Q: The target is a CopZ zinc binding domain-containing protein from Bacillales, possibly just one domain of it: MDCCAPTNRGETTETNCPKCGQNGRRVPLITLKSLLKPAALATLVPDRDYAFCPNPSCETVYFASDGPLTFAAGDLKVPVFQKDSAMDVPVCYCFDWTRERIAEAVRHGGEPLQEIKAHVQAGRCGCEVNNPQGACCMGNVAEFIRQVNGN

The starting minibinder is: NELTDEELLQKNKKIVKKALKKEKNPEIKEKIMDFLIMIGELIQMMFWYKKELSKEEIEEHKKEFEKVKKLIQ

Folding the sequences together gives this model.
């Protein structure tokens, strides 16, 4: 499945984050298997639905839809850009487009979103295994570009 | 003609992703997911880290693909 197909854009769930109450986004199990550190992965229950908590003020990244199991940002192998505002954190994880790289490209008239599209069209995207949200990064990149441009 | 490393990985990724959608057996799904994670790491190595894959890495991929192929037949 292409990571940026319409069906792979992260659906909202019926359950809310147990820590902050914000509505979660569905995340595939393979995302957690890929990105959790070994100690956290050992606690993963594979027969459950998981959601991603998008709230930047909440330390919870993943929660099980039907139980108390949660994972915090420290449980992941990579920084989570929704939780970490640093400039060296990726917005597009598959192709290493950090906030810093996007801002630099935009400042110099580059087209980071177009470059990402080209790689996606070539089948090189793996958001399900690379992106903590388990879904397409292009909306997030576009939003960050708007922020850089002051929109 | 022979597939490049990238073409081989993409072909095998597509086959296995399609199988994951249809697979009902949780043990087989687990092994399929492990394989897809491995492919994701190889593609990331090529394009994020810009490393050529070694001959040993490609042969390991081929061996793992054959194992997964038997599971999804």

Where do they meet?

A: The binder's second helix lies across target Leu29, Ile30, Lys33 and Ser34 and reaches loop residues Arg124 and Asp96. Its first helix meets the target loop from Gly123 to Cys125. All structures and binding effects here are computed, not measured.

Q: Binder Asp34 forms a salt bridge with target Lys33. With glutamate in its place, would the complex be more or less stable?

A: Less stable, by prediction, with no reliable pose. The charge is unchanged, so the extra length may suit the bridge poorly.

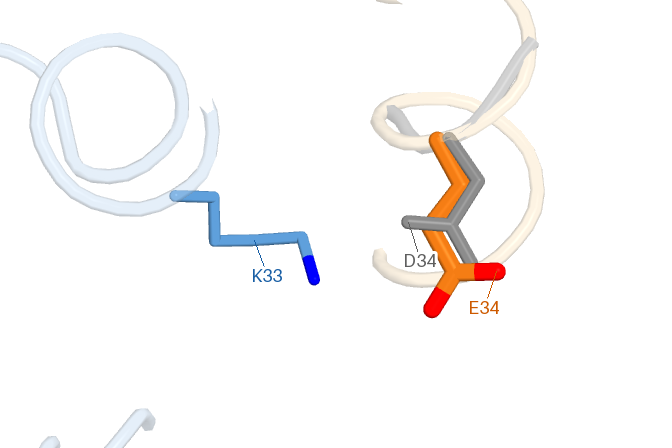
Glutamate (orange) in place of binder Asp34 (gray), overlaid on the parent pose, with target Lys33 (blue). The close-ups each come from a single predicted structure, whose polar contacts are dashed; a bond that most other predictions lack is treated as absent in the text.

Q: Binder Lys13 hydrogen-bonds to the target's Cys125 backbone. My colleague thinks methionine there, plus leucine in place of the bridging Asp34, binds more poorly than the parent sequence. Is that true?

A: The prediction agrees, and leaves the binder's placement uncertain. Both swaps remove polar groups that engage the target, so either could be responsible.

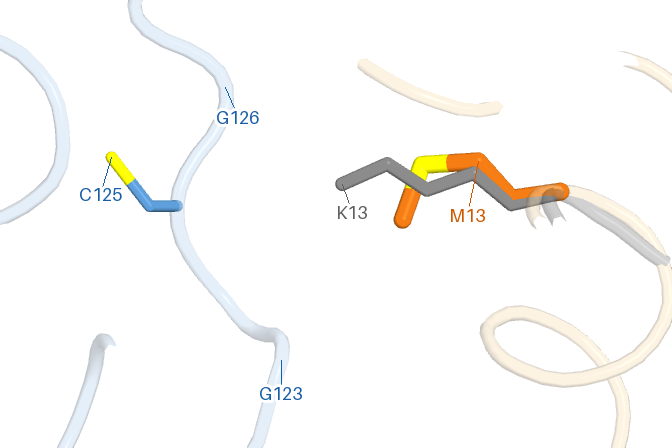
Methionine in place of binder Lys13, overlaid near target Gly123, Cys125 and Gly126.

Q: Binder Phe47 rests against target Arg124. What happens with tyrosine in its place?

A: Predicted binding deteriorates, and no clear pose emerges. The added hydroxyl may be hard to accommodate.

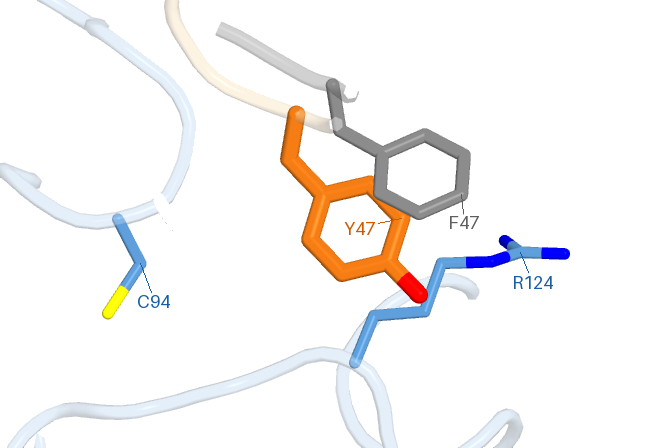
Tyrosine in place of binder Phe47, with target Cys94 and Arg124.

Q: Lys11, on the binder's first helix, has no lasting target contact. Is isoleucine there beneficial, detrimental or neutral?

A: Detrimental, as modelled, with no dependable pose. The contacts don't explain this.

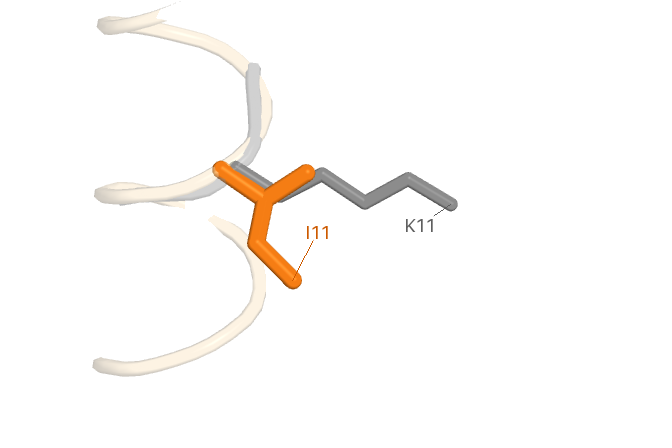
Isoleucine in place of binder Lys11, overlaid on the parent pose with no target residue nearby.

Q: Binder Met33 nestles against target Leu29, Ile30 and Lys33. Does tryptophan in its place reduce affinity?

A: Yes, predicted affinity drops. The new contacts are uncertain, but a rigid double ring probably fits this patch less well than flexible methionine.

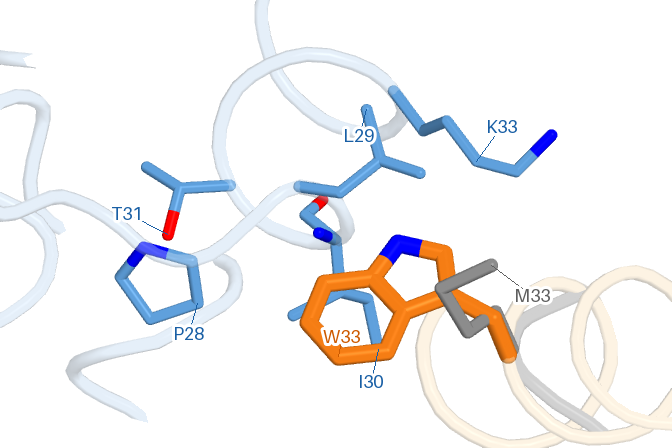
Tryptophan in place of binder Met33, overlaid near target Leu29, Ile30 and Lys33.

Q: Binder Ile37 touches target Ile30, Lys33 and Ser34. Would leucine there make the complex more or less stable?

A: Less stable, as computed, and without a settled pose. Leucine is equally large and similarly hydrophobic, so the position of the branch may matter.

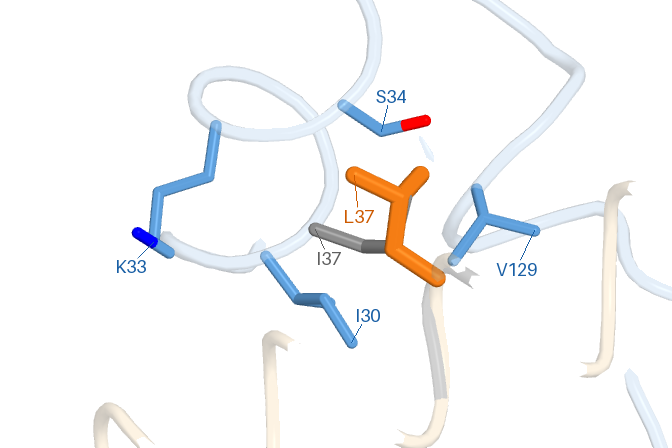
Leucine in place of binder Ile37, overlaid near target Ile30, Lys33, Ser34 and Val129.

Q: My colleague expects poorer binding with glutamate in place of that same Ile37, plus glutamine in place of Phe47, which lies against target Arg124. Do you agree?

A: Yes, predicted binding is poorer, with no trustworthy pose. Both swaps plausibly sacrifice hydrophobic packing, though their effects can't be separated.

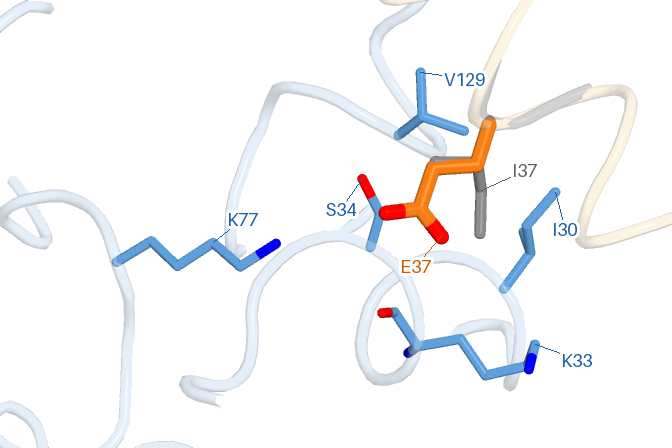
Glutamate in place of binder Ile37, overlaid near target Ile30, Lys33, Ser34 and Lys77.

Q: Binder Ile43 also leans on target Arg124. What happens with aspartate there?

A: Binding is expected to deteriorate, and the pose is unresolved. An acid might pair with arginine, but this position seems to need nonpolar contact with it.

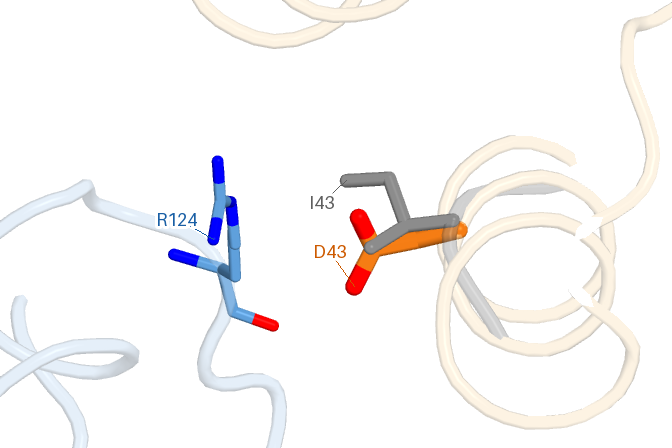
Aspartate in place of binder Ile43, overlaid near target Arg124.

Q: Binder Glu30 lies against target Lys33 and forms a salt bridge with it. Choose a label for lysine in its place: beneficial, detrimental or neutral.

A: Detrimental, by prediction. No firm pose results, but the swap presumably turns attraction into repulsion.

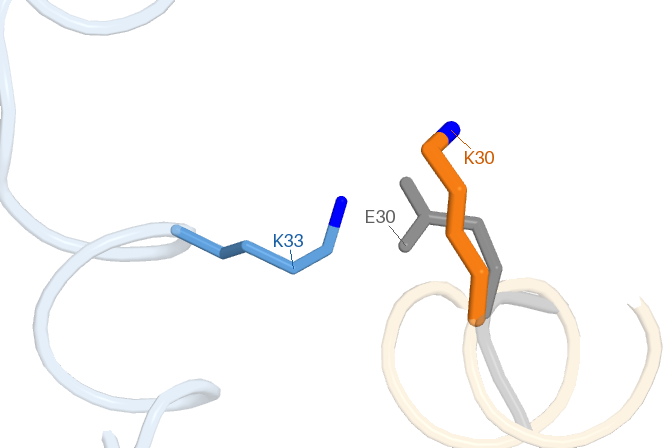
Lysine in place of binder Glu30, overlaid near target Lys33.

Q: Binder Gln10 touches target Gly123 and hydrogen-bonds to its backbone. Does glutamate there reduce affinity?

A: Yes, computed affinity falls, and the placement becomes doubtful. Glutamate lacks glutamine's hydrogen-bond donor, which a backbone carbonyl here may require.

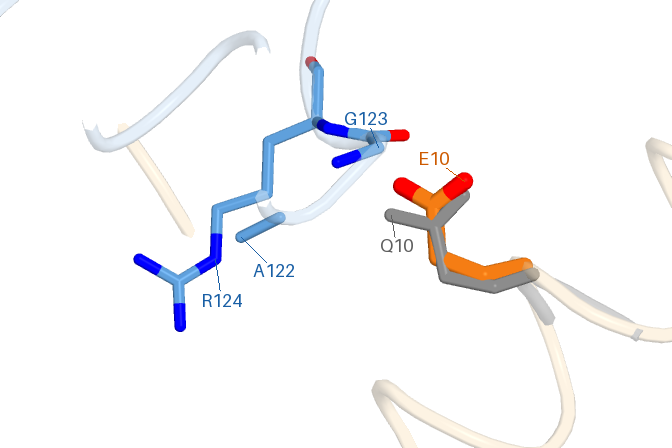
Glutamate in place of binder Gln10, overlaid near target Ala122, Gly123 and Arg124.

Q: Gly40, on the binder's second helix, only grazes target Val129. With glutamine in its place, would the complex be more or less stable?

A: Far more stable, by prediction, so this design becomes the parent sequence. Gln40 hydrogen-bonds to the target's Arg124 backbone and sits against Gly126 and Val129, apparently filling empty space while anchoring its amide. Elsewhere, binder Gln10 gains a hydrogen bond to the target's Ala122 backbone, binder Ile37 reaches target Val129, and binder Trp48 meets target Phe95.

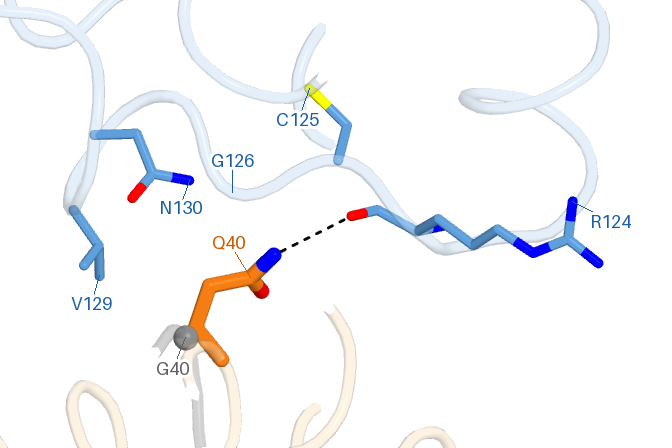
Glutamine in place of binder Gly40, with target Arg124, Gly126 and Val129.

Q: In this parent sequence, binder Gln44 hydrogen-bonds to target Asn130. Does glutamate there weaken binding, as my colleague thinks?

A: Yes, predicted binding is far weaker, with no reliable pose. The shapes are alike, so the cost probably comes from losing a donor or partly burying a charge.

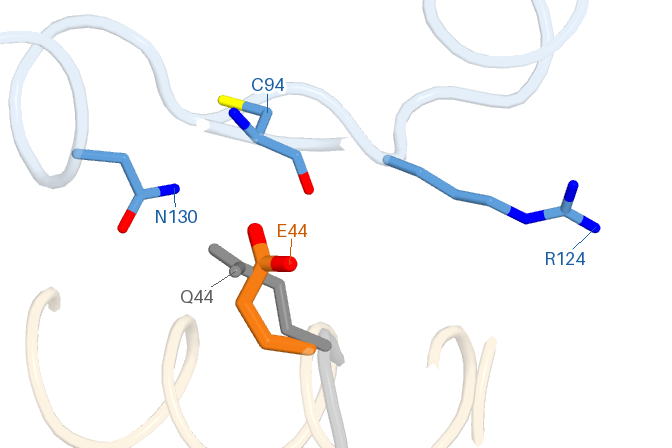
Glutamate in place of binder Gln44, overlaid near target Cys94, Arg124 and Asn130.

Q: What happens with glutamate in place of Gln44 and tyrosine in place of Phe47 together, changing the partners of target Asn130 and Arg124?

A: Modelled binding deteriorates sharply, and the arrangement is unclear. Each swap is unfavorable alone, and there is no sign that either rescues the other.

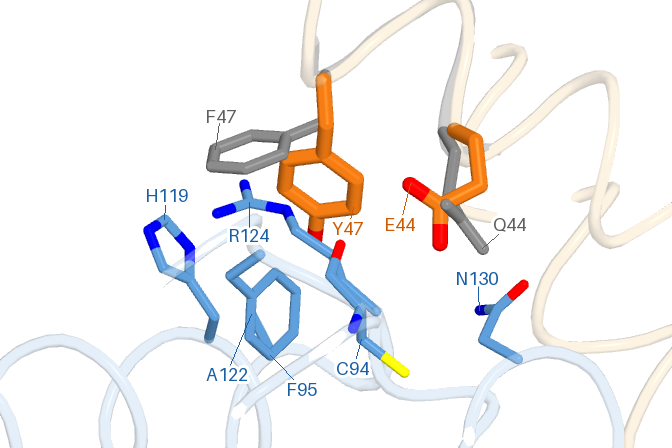
Glutamate and tyrosine in place of binder Gln44 and Phe47, overlaid near target Phe95, His119, Arg124 and Asn130.

Q: How would you label valine in place of Ile43, beside target Arg124, together with asparagine in place of Gln44, the partner of target Asn130?

A: Beneficial, as computed, and both join the parent sequence. Val43 still touches target Arg124, and Asn44 keeps the hydrogen bond to target Asn130. Binder Gln10 loses its bond to target Ala122, and binder Trp48 leaves target Phe95. Shorter side chains of the same chemistry may fit more comfortably, but neither swap can be credited alone.

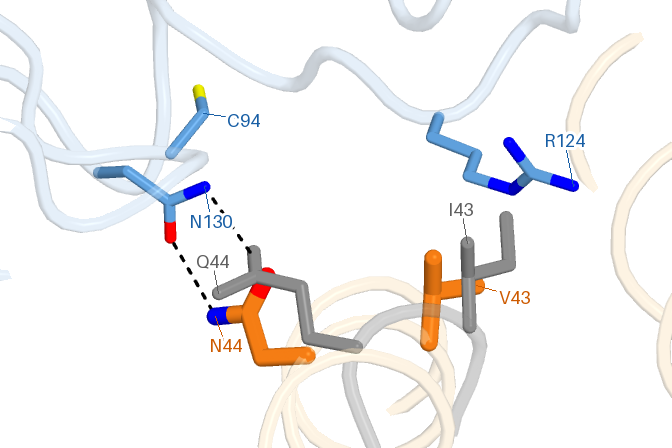
Valine and asparagine in place of binder Ile43 and Gln44, with target Cys94, Arg124 and Asn130.

Q: Binder Ile37 now touches target Ile30, Lys33, Ser34 and Val129, while binder Val43 meets target Arg124. Does leucine in place of Ile37, with glutamate in place of Val43, reduce affinity?

A: Yes, predicted affinity falls steeply, leaving no dependable pose. Altered branching at 37 and an acid at 43 both echo earlier losses, so both may contribute.

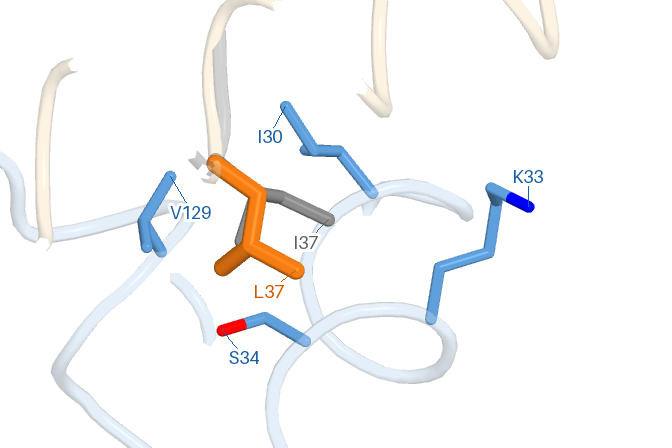
Leucine in place of binder Ile37, overlaid near target Ile30, Lys33, Ser34 and Val129.

Q: Binder Trp48 hydrogen-bonds to the target's Cys94 backbone in the current parent sequence. Would lysine there make the complex more or less stable?

A: More stable, as modelled, and the swap is carried forward. Lys48 hydrogen-bonds to the target's Tyr93 backbone and lies along Cys94 and Asp96, although binder Phe47 loses touch with target Phe95 and His119. A flexible, positive side chain may suit a loop offering backbone carbonyls and a nearby acid.

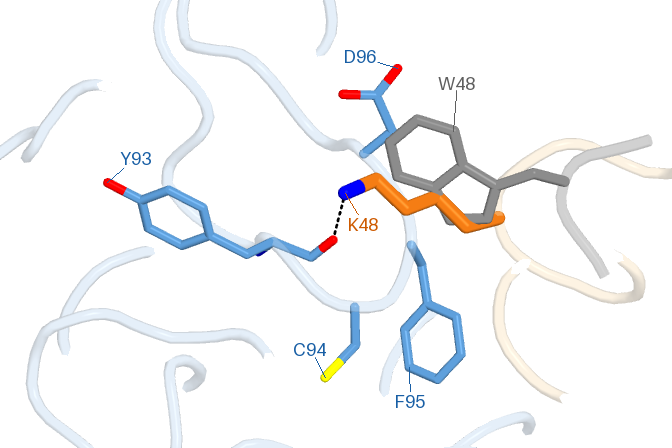
Lysine in place of binder Trp48, with target Tyr93, Cys94, Phe95 and Asp96.

Q: My colleague suspects that valine in place of Met33, which covers target Leu29, Ile30 and Lys33, weakens binding. What is your opinion?

A: The prediction supports your colleague by a wide margin, and gives no clear pose. Valine is probably too short. Given the tryptophan result, this patch seems to need reach without rigid bulk.

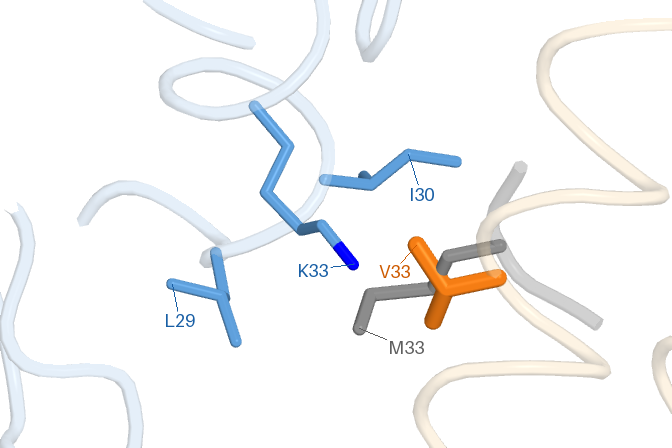
Valine in place of binder Met33, with target Leu29, Ile30 and Lys33.

Q: Binder Gln40 bonds to the target's Arg124 backbone and touches Gly126 and Val129. What happens with asparagine in its place?

A: Predicted binding deteriorates greatly, and the binder shifts. Asn40 still touches target Val129 but hydrogen-bonds to Asn130 instead. Binder Ile37 loses target Val129, and binder Lys48 loses target Cys94. The shorter amide apparently cannot reach the backbone that glutamine holds.

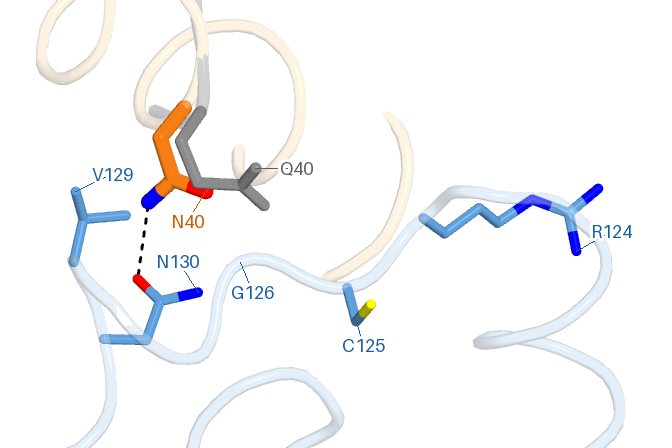
Asparagine in place of binder Gln40, with target Arg124, Gly126, Val129 and Asn130.

Q: And methionine in place of Gln40, against that same target backbone: beneficial, detrimental or neutral?

A: Strongly detrimental, by prediction, with the placement unresolved. Methionine has the length but no amide, which suggests that filling the space is not enough.

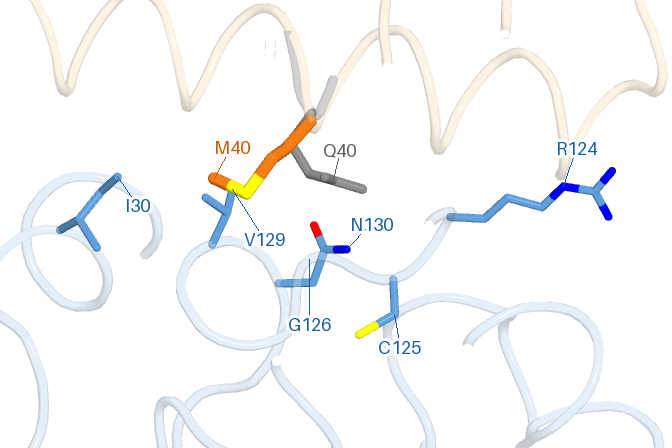
Methionine in place of binder Gln40, overlaid near target Arg124, Gly126 and Val129.

Q: Which design comes out best overall?

A: The one with glutamine in place of Gly40, valine in place of Ile43, asparagine in place of Gln44 and lysine in place of Trp48. It is predicted to bind far better than the start, with a confidently modelled interface.

Its sequence is: NELTDEELLQKNKKIVKKALKKEKNPEIKEKIMDFLIMIQELVNMMFKYKKELSKEEIEEHKKEFEKVKKLIQ

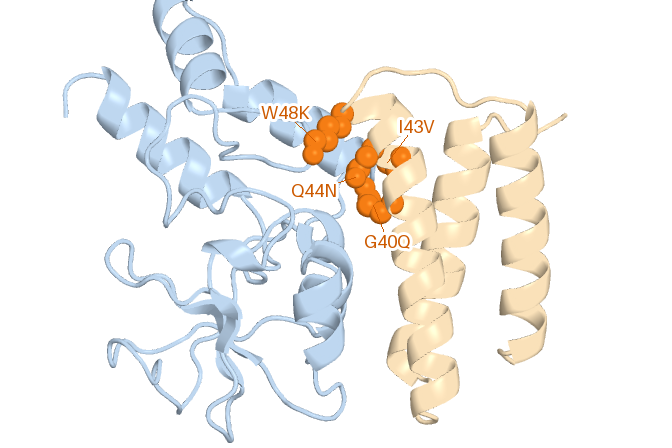
The final complex, with the target pale blue, the binder pale orange and the side chains that differ from the start as orange spheres.

Q: So what does this target want from a binder?

A: The predictions favor glutamine at binder position 40 above all, apparently for an amide that reaches the target's Arg124 backbone. They favor flexible Met33 and branched Ile37 against the target helix around Ile30, with binder Leu36 alongside and the acids Glu30 and Asp34 pairing with target Lys33.

At the target loop from Gly123 to Cys125, binder Gln10 and Lys13 supply hydrogen bonds to the backbone, while Glu6 and the nonpolar Val43 and Phe47 engage target Arg124. A neutral amide at binder position 44 suits target Asn130, and lysine at 48 suits the target loop from Tyr93 to Asp96.

The predictions disfavor acids at binder positions 10, 43 and 44, lysine at 30, isoleucine at 11, tryptophan or valine at 33, and methionine at 40. They also warn against assuming that a similar side chain will do: glutamate at 34, leucine at 37, asparagine at 40 and tyrosine at 47 all weaken computed binding.